A binder for this site on the CULT domain-containing protein from Percomorphaceae faces a mixed chemical problem. The strands expose tryptophan, phenylalanine and histidine rings, while the surrounding loops add more rings and charges of both signs. A 64-residue minibinder, approaching with two helices, has to cover the oily surfaces without stranding polar groups away from water or a partner.

Target sequence: LLLCRACGHELAVGTDIHFVPSRLALSSRNDTQVGGRRVNVQLFENPHGHQFEVITFRKADVTQHWPADKHFSWFPGFSWTVATCPRCKTHLWAFQPSNWPDTITKTKFEASEHTFLALITHRLLREDFASSLLMTPKSFTS

Starting binder: GRREEAMELLKSARKLMKSLMKLMREMEENDGEDDEDDRELVEFMMDMIALMLERAMEILERLQ

This is the structural model for those sequences.
């Protein structure tokens, strides 16, 4: 179970992890475990040098803010929306195929096998907290 | 073409700015709870808007 670090909202479960490899990632590592499964963490950087490590998911309990946009997308062929934790607004992303309308319904997004979400690793807590992301002090990563 | 890409970037920046304004109003309506994640979201959206505008201007300058 993966929780929002800021407020404890249950964002996703480990079985919802869905690796979507991207040729635009600066690196990928698989040394992270969630629920005993190895997960791939991909590192991205925007043109201003801001870096984000993400895990991709088939689904997560989030609020999406359409319309989607194709520019600067980290996943070729996909457009992104800003998505937020529904309780505390911590940000993340949702992705849909670029050839879809830029505004769709939540039902269509959730029903499709072609959509996914990217959650930022340092904004997540594993339910087994003592062994996970809080082992990395914020002062070293921010 | 390249002119069309620049115009699409400008449209995207406008749409994202509208989304940012809506989100900022919603954050204010939550009685301004001190939430570092709200600041991080605003900063991300402002950064993306800036990137879109910068790229559009670069394209348009090259067409001159």
């Amino acid at each position: 179970l993966l929780l929002c670090r800021a407020c404890g909202h249950e964002l996703a479960v480990g079985t919802d992890i869905h690796f979507v490899p991207s040729r635009l990632a600066l690196s990928s590592r698989n040394d992270t475990q969630v629920g005993g499964r190895r997960v791939n963490v991909q590192l991205f950087e925007n043109p201003h040098g801001h870096q984000f490590e993400v895990i991709t998911f088939r689904k997560a309990d989030v609020t999406q803010h359409w319309p989607a946009d194709k520019h600067f997308s980290w996943f070729p062929g996909f457009s992104w929306t800003v998505a937020t934790c529904p309780r505390c607004k911590t940000h993340l992303w949702a992705f849909q195929p670029s050839n879809w309308p830029d505004t769709i319904t939540k039902t269509k997004f959730e029903a499709s096998e072609h959509t996914f979400l990217a959650l930022i690793t340092h904004r997540l807590l594993r339910e087994d907290f003592a062994s996970s992301l809080l082992m990395t002090p914020k002062s070293f990563t921010s | 073409g390249r002119r069309e890409e620049a115009m699409e970037l400008l449209k995207s920046a406008r749409k994202l700015m509208k989304s940012l304004m809506k989100l900022m109003r919603e954050m204010e309506e939550n009685d301004g709870e001190d939430d570092e994640d709200d600041r991080e979201l605003v900063e991300f959206m402002m950064d993306m808007i800036a990137l879109m505008l910068e790229r559009a201007m670069e394209i348009l300058e090259r067409l001159q």

All structures and outcomes here are a structural model's predictions, plausible but untested by experiment. Every replacement is in the binder, and each trial is built on and compared with the best design so far.

## Trial 1: L9I

What happens with L9I, which swaps a leucine in helix 1 for its isomer?

Result: The variant ranks far lower and is set aside. L9 rests against the target's H71, but with isoleucine the binder has no reliable predicted placement. Isoleucine is equally oily but branches next to the backbone, so shape or helix preference may be the difficulty.

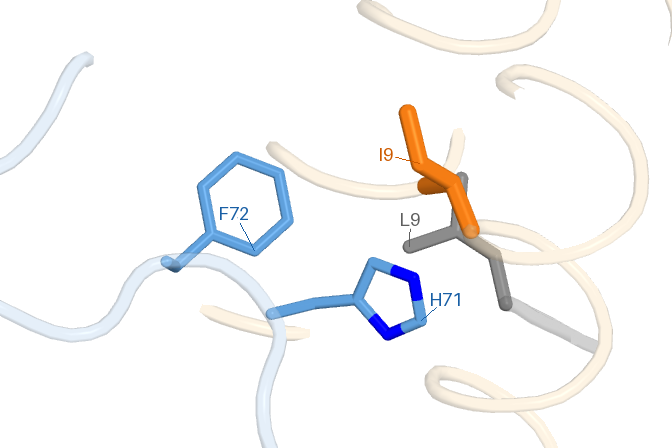
L9I near target H71 and F72, with the old side chain in gray, the new one in orange and target residues in blue. Throughout, dashed lines are the polar contacts of just the one model drawn; some don't hold up in repeat predictions, and the text doesn't count them.

## Trial 2: L41S and D47T

How does helix 2 fare with two small hydroxyl side chains, L41S and D47T?

Result: It comes out far behind in the prediction. L41 lies against target H91, and D47 hydrogen-bonds to target N46 and H48. The variant cannot be placed with confidence. Losing either the nonpolar cover or the carboxylate could be responsible.

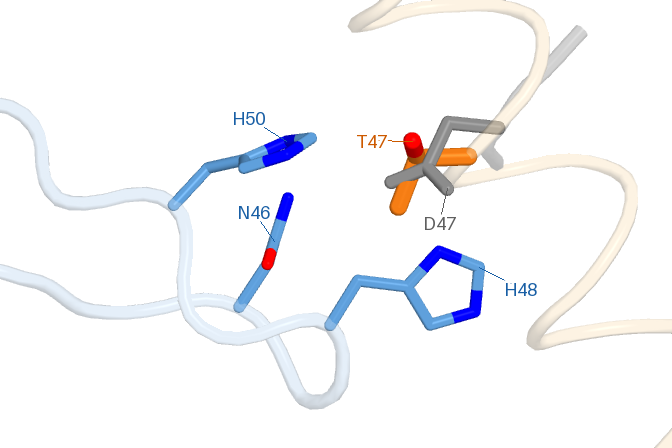
D47T beside target N46, H48 and H50.

## Trial 3: E8H and F44N

What follows from E8H in helix 1 together with F44N in helix 2?

Result: Predicted affinity is much lower. E8 only grazes target H71, whereas F44 nestles among target W80, H91 and W93. No dependable arrangement emerges for the variant. A small amide in place of a ring is the likelier cause, though it is not tested alone.

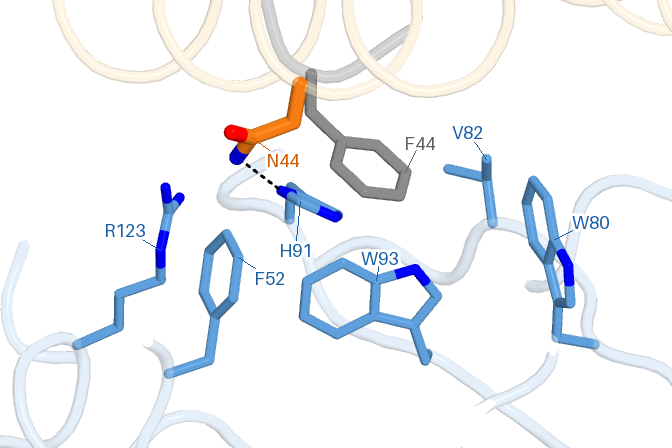
F44N among target F52, W80, H91 and W93.

## Trial 4: F44H and L51A

What if helix 2 takes F44H and L51A?

Result: The prediction is about level, and the best design so far stays. H44 gives up target W80 and H91, keeps W93, meets F52 and hydrogen-bonds to N46. A51 retains target P47 and F72 but loses N46 and H48, and the binder's E54 loses its hydrogen bond to H48. Gains and losses may cancel, with histidine preserving a flat ring that asparagine lacks.

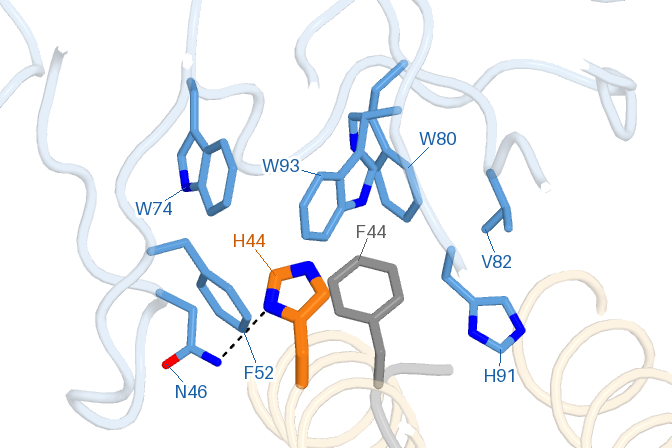
F44H with target N46, F52, W80, H91 and W93.

## Trial 5: L41T and M48V

How do two beta-branched residues, L41T and M48V, affect helix 2?

Result: This pair ranks far lower. L41 covers target H91, and M48 stretches across target F72 and W80. The variant's position on the target is uncertain. Both new side chains are shorter and less suited to a helix, so reach or fold could suffer.

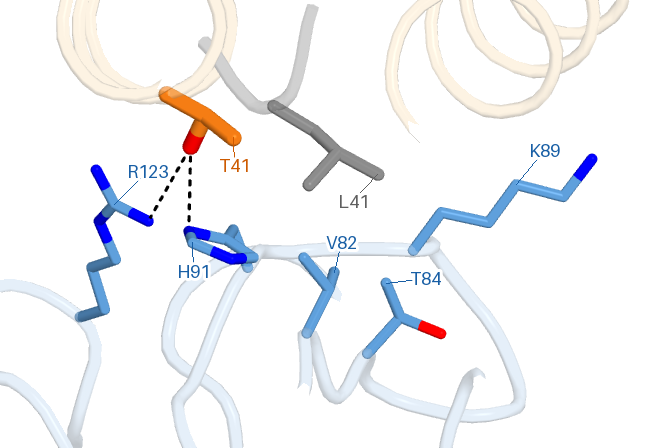
L41T near target V82, T84, K89 and H91.

## Trial 6: L9N and L23Q

What is the effect of two amides in helix 1, L9N and L23Q?

Result: The design falls far behind in the prediction. The leucines lean on target H71 and H65, respectively, and without them the model finds no convincing fit. Amides are costly to pull out of water unless they find partners, which may matter at either position.

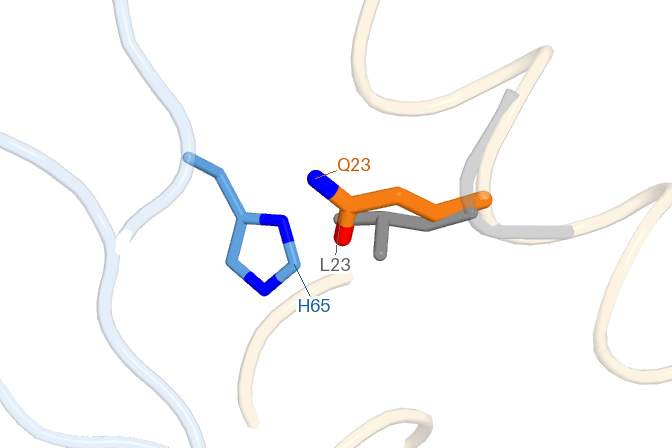
L23Q beside target H65, with the variant laid onto the earlier design's pose.

## Trial 7: S12Y

What does S12Y, a large ring for a small side chain in helix 1, do?

Result: Predicted affinity drops sharply. S12 hydrogen-bonds to target D69 and H71, while the tyrosine variant has no trustworthy placement. Tyrosine also has a hydroxyl, but holds it much farther out, so it probably crowds this loop and misses serine's partners.

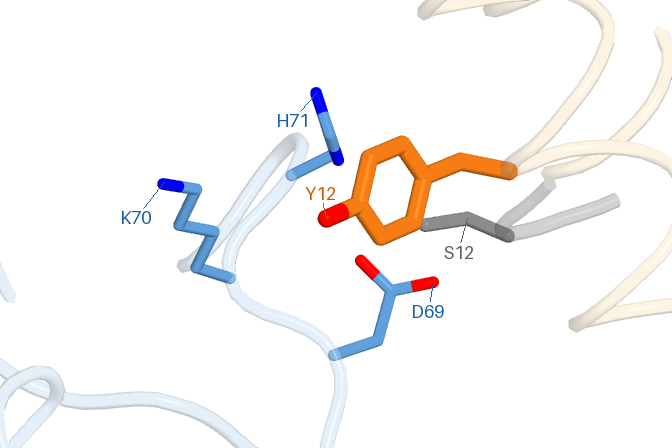
S12Y beside target D69, K70 and H71.

## Trial 8: L9Y and S19L

How does helix 1 respond to L9Y with S19L?

Result: The pair comes out ahead in the prediction and becomes the best design so far. Y9 keeps leucine's contact with target H71 and extends to F72. Where S19 only brushes target W66 and P67, L19 settles against H65 and V82, contacts that the binder's L23 and M45, respectively, give up. Both replacements plausibly bury more surface, and neither can take the credit alone.

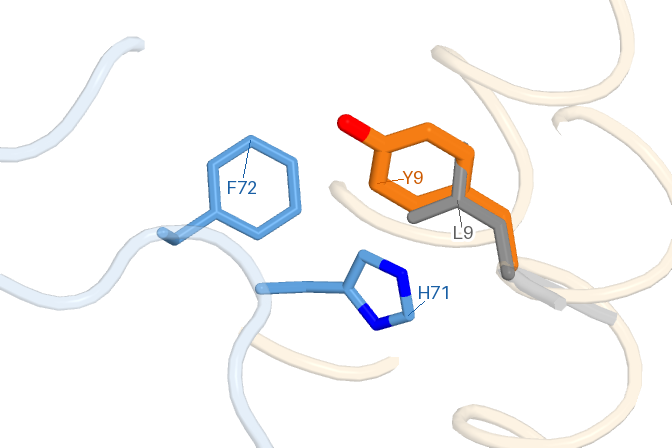
L9Y beside target H71 and F72.

## Trial 9: L16V and E54V

What comes of a valine in each helix, L16V and E54V?

Result: The variant ranks lower. L16 presses against target W80, which V16 scarcely reaches. V54 cannot make glutamate's hydrogen bond to target H48 and finds no lasting contact. The binder's F44, D47 and L51 also shed contacts, suggesting a more general loosening.

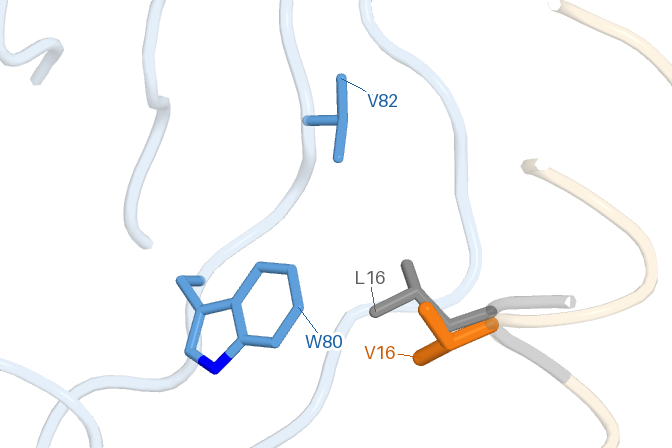
L16V near target W80 and V82.

## Trial 10: M27E and E40Q

What if M27E adds a charge to helix 1 while E40Q removes one from helix 2?

Result: Predicted affinity is essentially unchanged, and neither is kept. M27 only skims target K89, and E27 forms no steady contact. Q40 stays against target R123, trading glutamate's salt bridge for a hydrogen bond. A neutral partner appears adequate for this arginine.

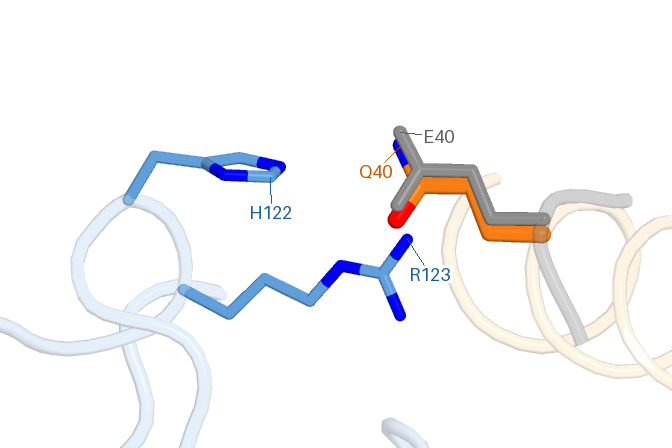
E40Q beside target H122 and R123.

## Trial 11: F44W

How does the design fare with F44W alone in helix 2?

Result: It ranks higher, and W44 is carried forward. In the preceding design, F44 touches target H91 and W93. Tryptophan keeps these and also reaches target F52 and W80. This gain belongs to a single replacement, and the broader ring probably fills the aromatic pocket more completely.

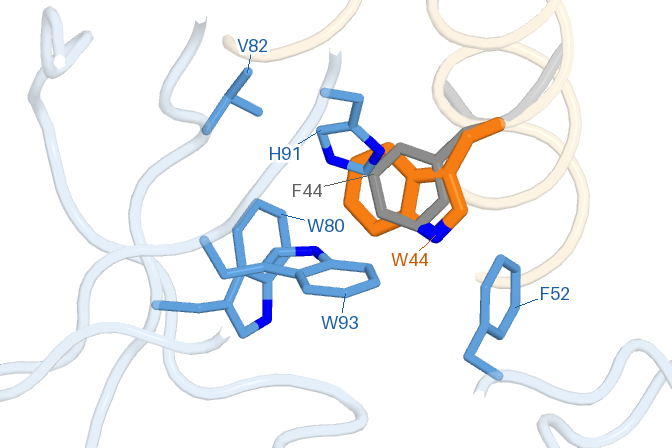
F44W among target F52, W80, H91 and W93.

## Trial 12: M48A and R55L

What happens when M48A and R55L shorten two side chains in helix 2?

Result: Predicted affinity is far lower. M48 spans target F72 and W80, and R55 lies along F72. The model cannot seat the variant confidently. Alanine would likely leave a gap over the rings, though the loss of arginine may also count.

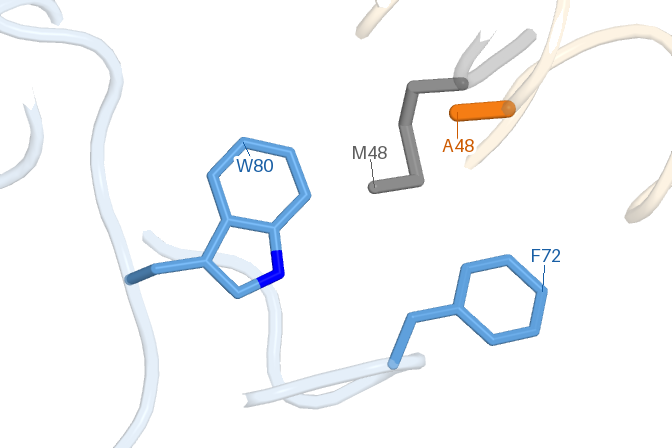
M48A near target F72 and W80.

## Trial 13: M52Y and R55M

What is the outcome of M52Y with R55M, late in helix 2?

Result: The pair ranks much lower. M52 touches target F72 and W80, whereas Y52 leaves W80, meets H71 and F72, and hydrogen-bonds to D69. M55 keeps little of arginine's contact with F72. The binder's M48 also loses W80, and E54 loses its bond to target H48. Several new contacts appear, but apparently cannot repay these losses.

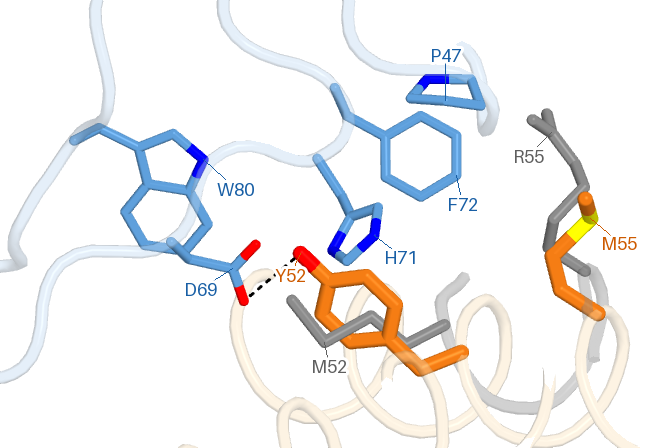
M52Y and R55M with target D69, H71, F72 and W80.

## Trial 14: D37V and D38Q

What follows when D37V and D38Q remove neighboring charges early in helix 2?

Result: Predicted affinity is higher, and both join the best design so far. D37 hydrogen-bonds to target T90, while V37 makes nonpolar contact with T90 and C88. Q38 lets go of target K89, but the binder's E26 now lies against that lysine and L41 gains target T84. Valine may be cheaper to bury here than a carboxylate, although the two replacements are not separated.

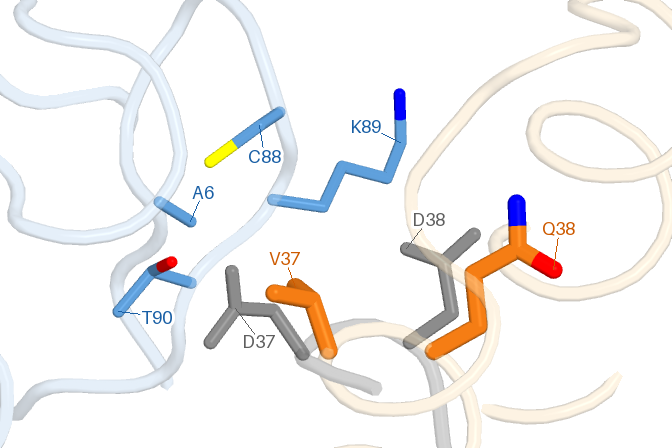
D37V and D38Q near target C88, K89 and T90.

## Trial 15: L23R and A50H

How do L23R in helix 1 and A50H in helix 2 compare?

Result: They come out behind in the prediction. L23 now rests on target K89, while R23 only grazes K89 and H65. Position 50 stays at the fringe of target H48 with either residue. The binder's E26 loses its salt bridge to K89, and L16 loses target W80. A positive charge beside the lysine may disturb this edge.

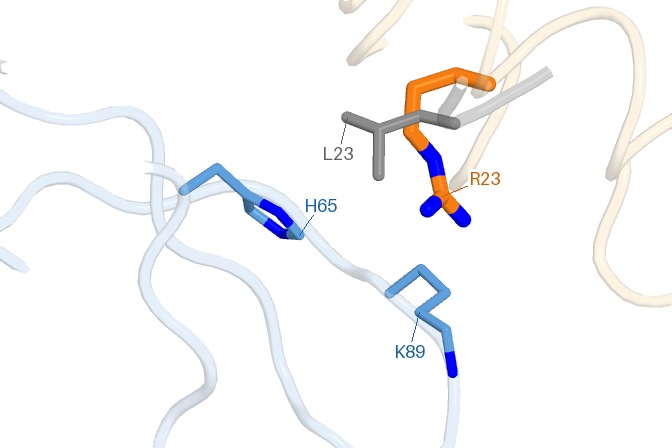
L23R near target H65 and K89.

## Trial 16: M27Q and W44V

What does M27Q in helix 1 do alongside W44V in helix 2?

Result: The variant ranks lower. Q27 preserves methionine's contact with target K89, though the binder's E26 loses its salt bridge there. V44 still touches target F52, H91 and W93 but not W80. Poorer filling of the pocket is a reasonable explanation, with the salt bridge a possible contributor.

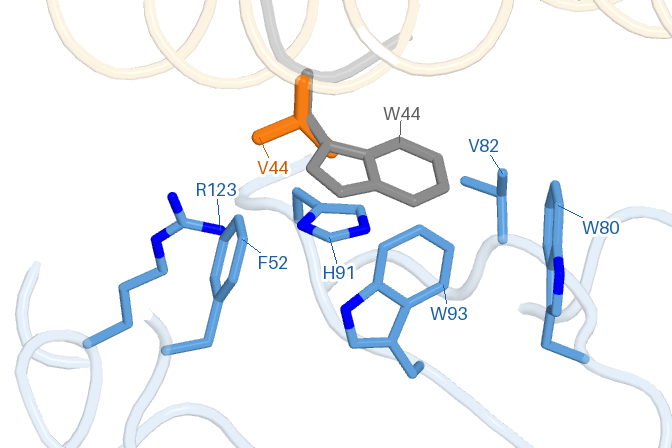
W44V among target F52, W80, H91 and W93.

## Trial 17: E8S

What is the effect of E8S alone in helix 1?

Result: The ranking holds about steady, so E8 stays. Serine turns a glancing contact with target H71 into a hydrogen bond, and the binder's D47 gains contact with target H50. The new bond may simply replace one to water, giving little net benefit.

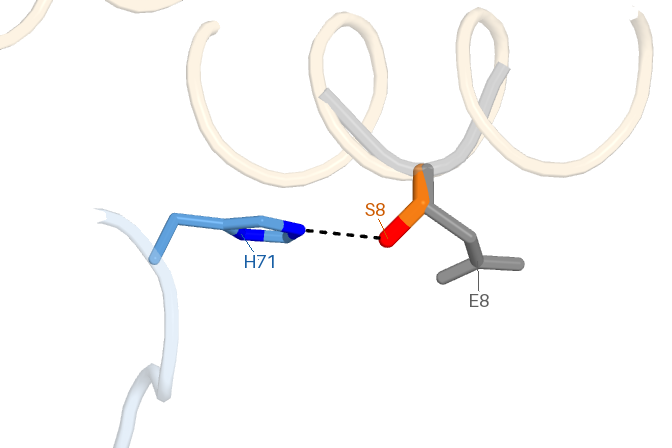
E8S beside target H71.

## Trial 18: Y9R and E54R

What happens with an arginine in each helix, Y9R and E54R?

Result: The design comes out far behind in the prediction. R9 keeps target H71 but loses tyrosine's contact with F72. R54 loses glutamate's hydrogen bond to target H48 and finds no stable partner. The binder's D47 also loses its bonds to target N46 and H48, so the damage seems to spread through this polar network.

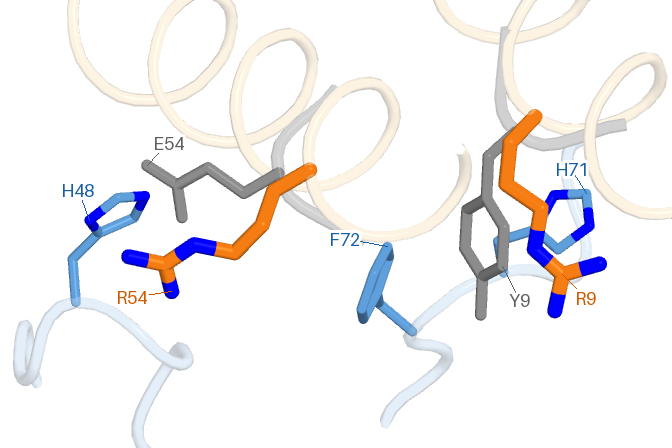
Y9R and E54R with target H48, H71 and F72.

## What this target wants

The best design overall is that of trial 14, carrying L9Y, S19L, D37V, D38Q and F44W. It ranks far higher than the start, and its interface is predicted with confidence.

Final binder: GRREEAMEYLKSARKLMKLLMKLMREMEENDGEDDEVQRELVEWMMDMIALMLERAMEILERLQ

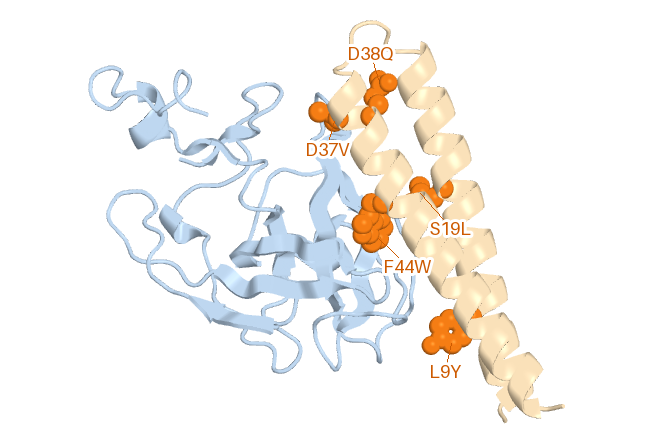
The whole final complex, with the target in pale blue, the binder in pale orange and side chains that differ from the start as orange spheres.

The predictions favor broad coverage of the target's rings. The clearest case is tryptophan at binder position 44, among target F52, W80, H91 and W93. Around it, the binder's L16, M48 and M52 cover target W80, and its Y9, M48, L51, M52 and R55 surround target F72. Aliphatic side chains extend the interface, with L19 on target H65 and V82, V37 on C88 and T90, and L41 on T84 and H91. Most of these preferences rest on paired replacements and are less certain.

At the polar edges, the predictions favor a small serine at binder position 12 for target D69 and H71, and the acidic D47 and E54 facing the target's N46 and H48 region. Target R123 appears to accept glutamate or glutamine at binder position 40, while the binder's L23, E26 and M27 flank target K89.

The predictions argue against isoleucine at binder position 9 and tyrosine at 12, each tested alone. More tentatively, they discourage shortening 16, 41 or 48, asparagine or valine at 44, tyrosine at 52, and arginine at 9, 23 or 54. They give little reason to trade coverage of the target's rings for an extra hydrogen bond.